User: The target is annotated as twitching motility protein PilT from Paenibacillus, possibly just one domain of it, and the binder is a nanobody.

Target: MIGTVVTLSRFLLDTNVCIYCLDGNPKIINYLGDIIRNPHNELILSVITEAELFSSTKVYNNPSLKAEISSFIDSTDEVKEITREIACTAGEIRAYFHQNLGKKIKLPDALIAATAIHLKATLVSNNDRDFTDALSRYETVYYNPVK

Starting nanobody: QVQLVESGGGPVEAGGSLRLSCAASGRGHDKRSIAWFRQAPGKEREFLSVLSWTGSASSIADSVKGRFTMSRDPAKITVYLQMNGLKPEDTAVYYCAAIKFYTSYTVSRPEYYDDWGQGTQVTVSS

Structure prediction before any mutation:
Amino acid sequence: MIGTVVTLSRFLLDTNVCIYCLDGNPKIINYLGDIIRNPHNELILSVITEAELFSSTKVYNNPSLKAEISSFIDSTDEVKEITREIACTAGEIRAYFHQNLGKKIKLPDALIAATAIHLKATLVSNNDRDFTDALSRYETVYYNPVK
Amino acid sequence: QVQLVESGGGPVEAGGSLRLSCAASGRGHDKRSIAWFRQAPGKEREFLSVLSWTGSASSIADSVKGRFTMSRDPAKITVYLQMNGLKPEDTAVYYCAAIKFYTSYTVSRPEYYDDWGQGTQVTVSS
């Protein structure tokens, strides 16, 4: 008998979705809860998002908030490091924006998009403007749980 | 799915102490923040205390601050609620519950907890 192949579905959260969750947005909390209840799903962050979550002086000066953020990050299945391949793809995305769209995408956003591409993960974000274009040449899925 | 089993409840005299245990098992149990709630007859579940799975973040309800202390063993299998100075008003069923994401908004609200134990009865006689 041929058994069922179990496939992991990966979801990469952008920083803004993490902030909405930490701020108690019930729609985001419920969406993420539905993802984690399925054992075949993985919830992933980039190290870029980790850096961004710790970046404010409010967080720097507030041990309780630092602890909350650390606990949130550690609750995900993986914090993905930036590889040379991810960095290269992020650079190509930025060049595409400049050359073909006449605009700029911030390096952190390009790195997050590139991470989703290489993980074959759904990119979960509320930055439709940049990520629709950033992923337009790839098969990577974008989803905005806010809308 | 995380399974939670409470123990250590029972009768106790006013002014006494009791230590509740919550044993966690199942997939991912060691990466869940665990909270204690209680429910007195005819009342809604009341948040008491929560400890993040790393132990780095915690919160405790004002109604029990100074009397109740929460801890977790180093193996992260068992969570404890040490209850001192017990009063008849502390009579309730005590539940442990597990939540994936520790945020200051969610941790006191029972609707955000994914897994619940069956409860253990605490009865404080005067």

Where does it sit?

Advisor: On a mostly helical surface, where the target's hydrophobic Cys21, Ile29, Leu32, Ile36 and Phe72 lie alongside polar Arg37, Glu68, Ser71, Asp74 and Ser75. Numbering is sequential along each chain, without an antibody scheme. Every structure and outcome here is computed rather than measured.

User: Assume W53Q is introduced in CDR2. Is binding predicted to drop?

Advisor: No, it's predicted to rise. Tryptophan rests against the target's Asp74, whereas glutamine hydrogen-bonds to Ser71 and Ser75. An amide probably suits these exposed hydroxyls better than a bulky ring. W53Q joins the parent sequence, on which each new design builds.

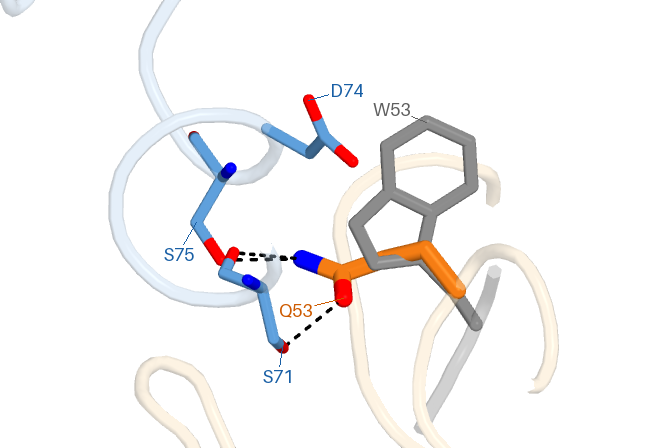
W53Q, with the old side chain gray, the new one orange, and target Ser71, Asp74 and Ser75 blue. In every panel, a dashed line is a polar contact in that particular model; the discussion ignores those that don't recur across predictions.

User: Is K100V, in CDR3, likely to make the binder stickier?

Advisor: Yes, likely much stickier. Both residues touch the target's Ile36 and hydrogen-bond through their backbone to Ser75, so the contacts explain little. Valine may fit better because it removes a positive charge near hydrophobic Ile36 and positive Arg37. It is carried forward.

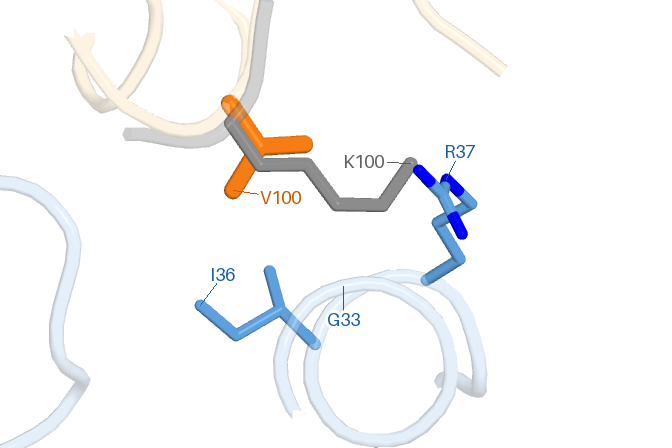
K100V beside target Gly33, Ile36 and Arg37.

User: Say whether R27V/K31L, in CDR1, hurts or helps.

Advisor: It's predicted to hurt badly. Arg27 hydrogen-bonds to the backbone of the target's Pro39, and Lys31 grazes Asp74 through Asp77. Neither hydrophobic replacement keeps a steady contact, the pose shifts, and the binder's Gln53 loses its serine bonds. Either mutation could be responsible.

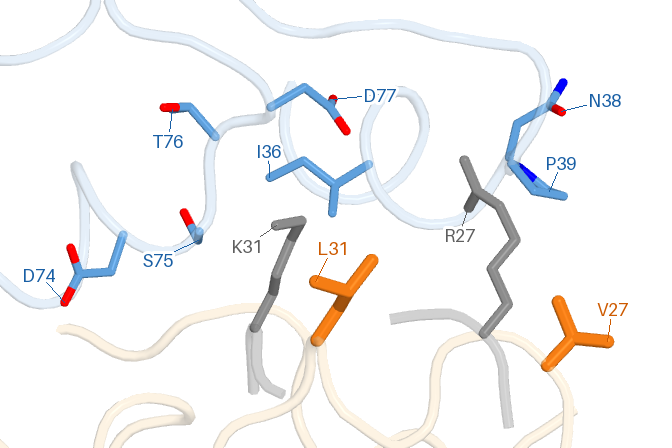
R27V/K31L near target Pro39 and Asp74 through Asp77.

User: With S33Y/F101W, is binding expected to drop?

Advisor: Yes, it's expected to drop sharply, with no reliable pose emerging. In the parent sequence, CDR1's Ser33 skims the target's Ser71, while CDR3's Phe101 nestles among Cys21, Leu32, Ile36, Phe72 and Ser75. Either larger ring might overcrowd the interface.

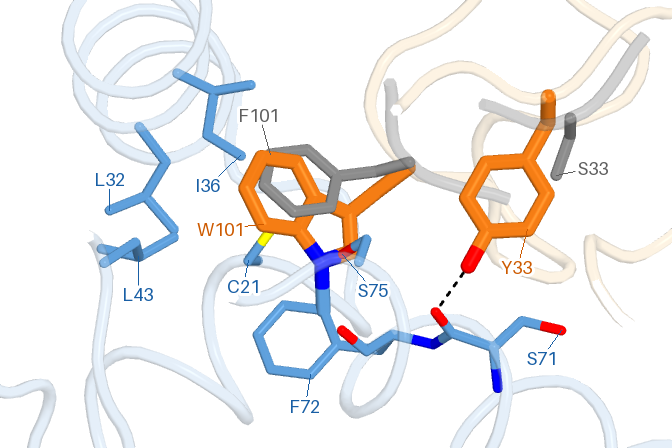
S33Y/F101W with target Cys21, Leu32, Ile36, Ser71 and Phe72.

User: Is Q53N likely to make it stickier?

Advisor: No, binding is likely about unchanged. The shorter asparagine loses contact with the target's Asp74 but keeps the hydrogen bonds to Ser71 and Ser75, suggesting that the amide matters more than its reach. Gln53 stays.

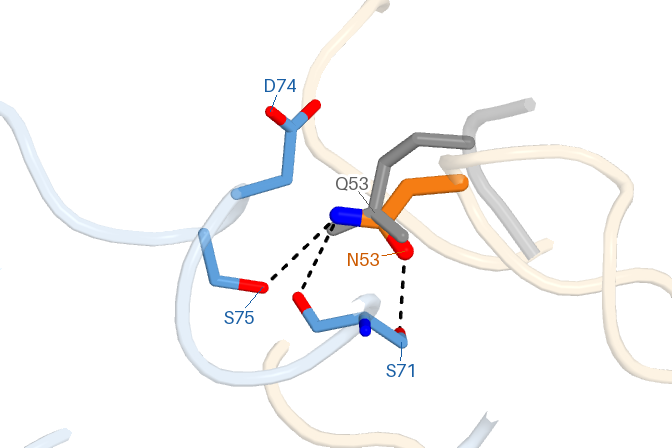
Q53N beside target Ser71, Asp74 and Ser75.

User: Does S52Q, in CDR2, hurt or help?

Advisor: It hurts greatly in the prediction. Serine only brushes the target's Ser71, and glutamine hydrogen-bonds to it. However, the binder's Gln53 loses its own bonds to Ser71, and Arg27 loses its bond to Pro39. The newcomer seems to displace a well-placed neighbor.

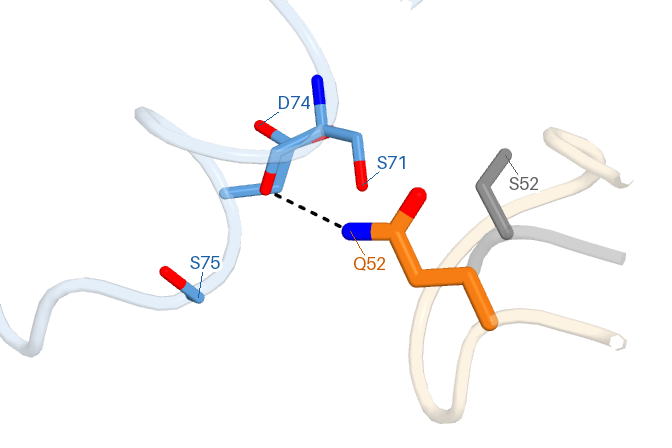
S52Q near target Ser71, Asp74 and Ser75.

User: Assume F101L is introduced. Is binding predicted to drop?

Advisor: Yes, it's predicted to drop. Leucine keeps the target's Cys21 and Phe72 and reaches Ile29, but gives up Leu32, Ile36 and Ser75. The binder's Gln53 also lets go of its bonds to Ser71. Being hydrophobic appears insufficient without phenylalanine's broad, flat shape.

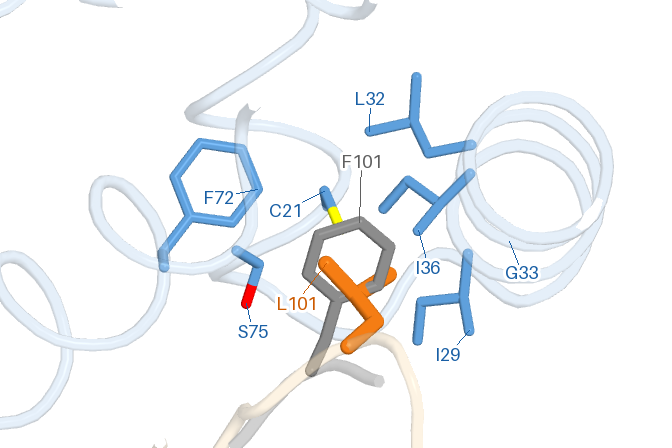
F101L among target Cys21, Ile29, Leu32, Ile36 and Phe72.

User: Is Y112F, in CDR3, likely to tighten binding?

Advisor: No, it likely stays about the same. Tyrosine lies against the target's Ile29, and phenylalanine makes only glancing contact. The hydroxyl seems dispensable, though the parent sequence keeps Tyr112.

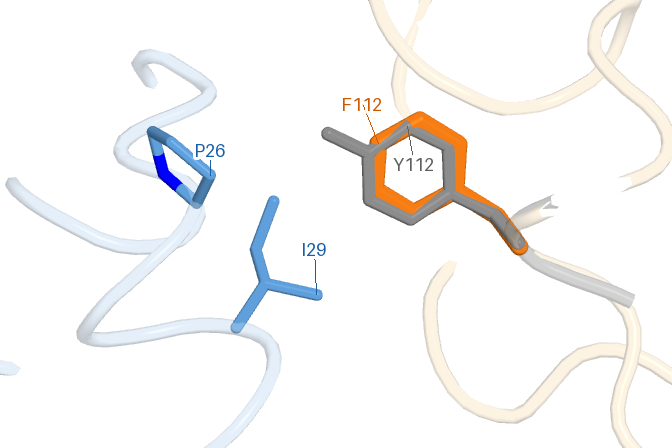
Y112F beside target Pro26 and Ile29.

User: Say whether D114E, also in CDR3, hurts or helps.

Advisor: Neither, as modelled. Aspartate forms a salt bridge with the target's Arg37, while the longer glutamate merely touches it. The bridge may be worth little, as is common for charge pairs exposed to water. Asp114 remains.

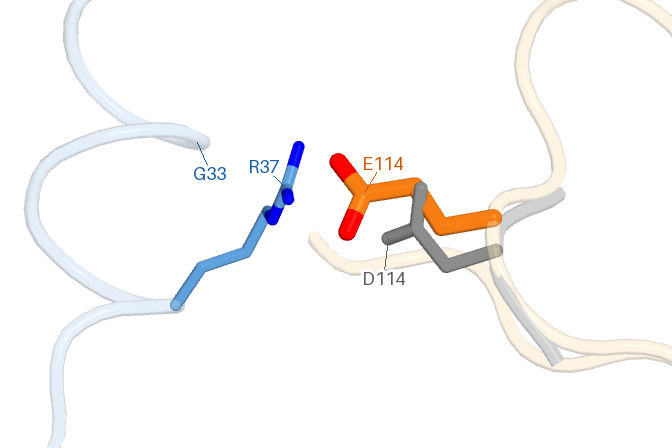
D114E near target Gly33 and Arg37.

User: Suppose R27L/F101R goes in. Is binding predicted to fall?

Advisor: Yes, it's predicted to fall steeply, and no dependable pose is found. Leucine cannot make arginine's side-chain hydrogen bonds near the target's Pro39, and Arg101 would bring charge into the hydrophobic patch around Leu32, Ile36 and Phe72. Both are plausible causes.

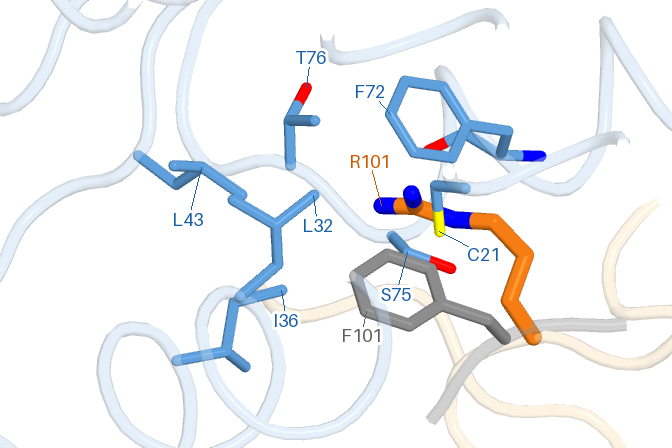
F101R, laid onto the earlier design's pose, among target Cys21, Leu32, Ile36 and Phe72.

User: With Val100 in place, is Q53W likely to make the binder stickier?

Advisor: No, likely far less sticky. The restored tryptophan touches the target's Asp74 and hydrogen-bonds to its backbone, but the bonds to Ser71 and Ser75 disappear. This supports the idea that the serines favor an amide partner.

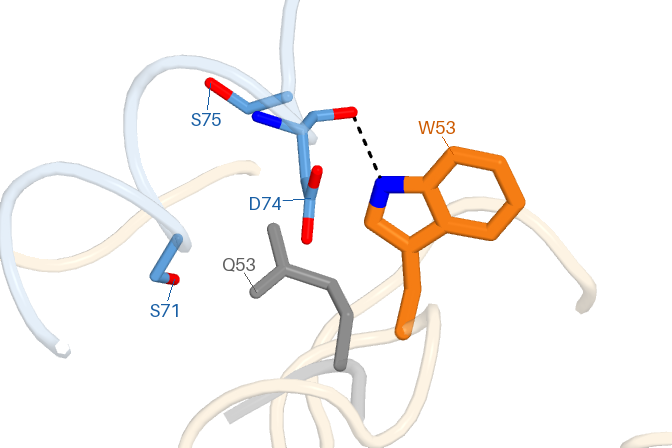
Q53W beside target Ser71, Asp74 and Ser75.

User: Does T103I/S104R, in CDR3, hurt or help?

Advisor: It's predicted to help. Threonine touches the target's Leu22, whereas isoleucine settles against Cys21 and Ile29. Arginine keeps serine's backbone hydrogen bond to Glu68 and adds packing and a salt bridge there. Both suit their surroundings chemically, so the credit can't be divided. The pair enters the parent sequence.

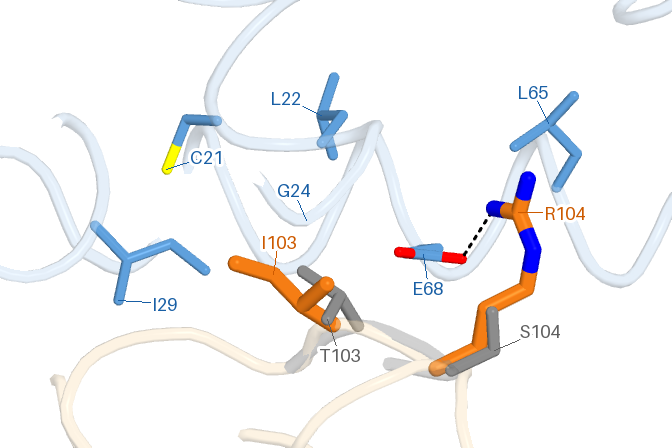
T103I/S104R near target Cys21, Leu22, Ile29 and Glu68.

User: Assume S52T/R104I is introduced. Is binding expected to drop?

Advisor: Yes, it's expected to drop a long way. Isoleucine retains only the backbone bond to the target's Glu68, losing the salt bridge. Threonine presses closer to Ser71 than serine does, while the binder's Gln53 stops packing against Ser71 and Asp74. Lost charge pairing, crowding, or both could explain it.

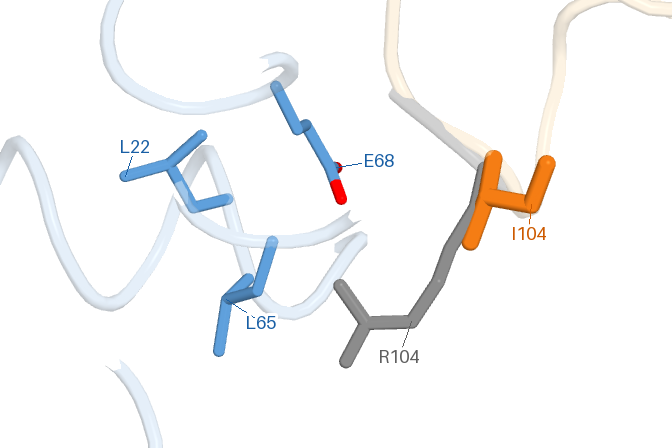
R104I beside target Leu22, Leu65 and Glu68.

User: Is K31N likely to strengthen the grip?

Advisor: No, it likely weakens it. Lysine lightly touches the target's Asp74 through Asp77, while asparagine falls short of Asp77, and the binder's Gln53 loses its packing on Ser71. A positive charge near these aspartates may help even without a salt bridge.

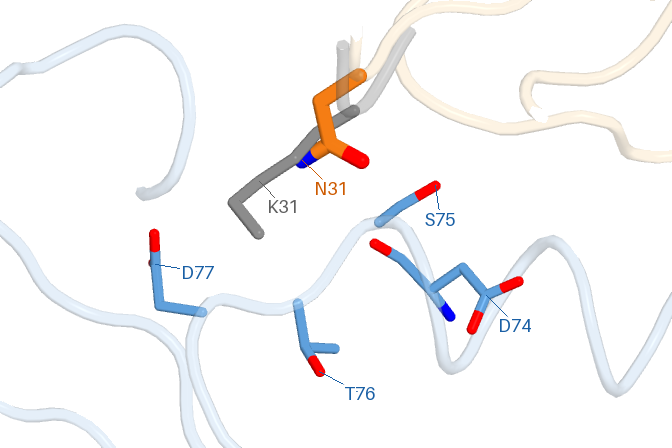
K31N near target Asp74, Ser75, Thr76 and Asp77.

User: Say whether S33G hurts or helps.

Advisor: It hurts, by the prediction. Glycine gives up serine's faint contact with the target's Ser71. That alone hardly explains the loss, though glycine might also loosen the binder's backbone.

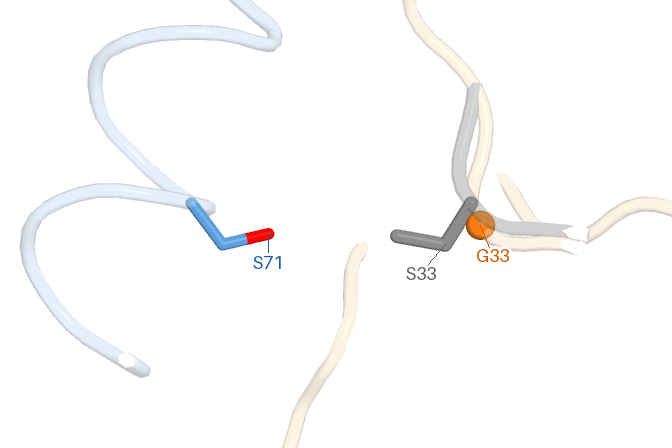
S33G beside target Ser71.

User: With S56L/Y112Q, is binding predicted to drop?

Advisor: Yes, a drop is predicted. In CDR2, leucine skims the target's Ala67 just as serine does. Glutamine scarcely reaches Ile29, and the binder's Gln53 loses contact with Asp74. Since Phe112 is tolerated with equally light contact, the ring itself may matter, but Leu56 could also be responsible.

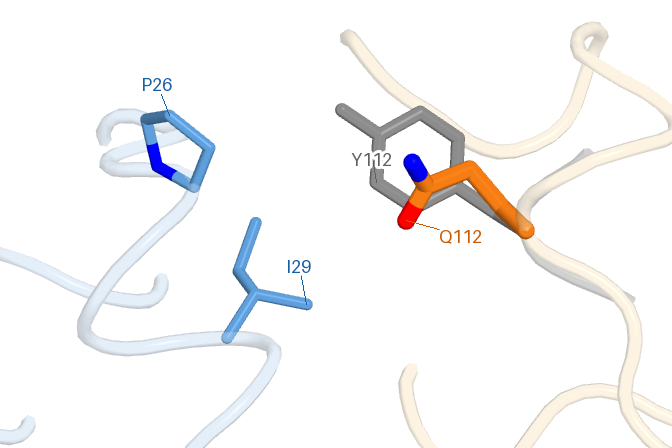
Y112Q near target Pro26 and Ile29.

User: Which design comes out best overall?

Advisor: The one carrying W53Q/K100V/T103I/S104R, which has a confidently modelled interface and is predicted to bind far better than the starting nanobody.

Final sequence: QVQLVESGGGPVEAGGSLRLSCAASGRGHDKRSIAWFRQAPGKEREFLSVLSQTGSASSIADSVKGRFTMSRDPAKITVYLQMNGLKPEDTAVYYCAAIVFYIRYTVSRPEYYDDWGQGTQVTVSS

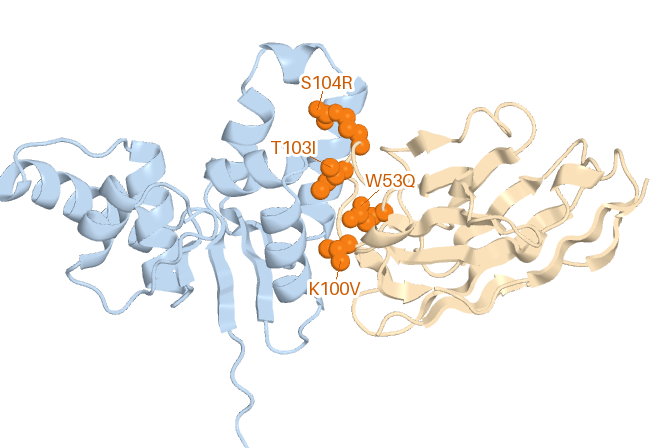
The final complex, with the target pale blue, the binder pale orange, and side chains that differ from the start as orange spheres.

User: What does this target want from a binder?

Advisor: The predictions favor a hydrophobic CDR3 center, with Phe101 against the target's Cys21, Leu32, Ile36 and Phe72, and Val100 on Ile36. Around it, they favor an amide at binder position 53 for the target's Ser71 and Ser75, and the pairing of hydrophobic Ile103 with positive Arg104, which meets the target's Glu68.

They also favor keeping the binder's Ser52 and Ser33, and its positive Lys31 and probably Arg27. Position 112 accepts either tyrosine or phenylalanine, and 114 either acid. They disfavor tryptophan at 53, lysine at 100, leucine at 101, and added bulk at 52, where a new hydrogen bond can cost better ones next door.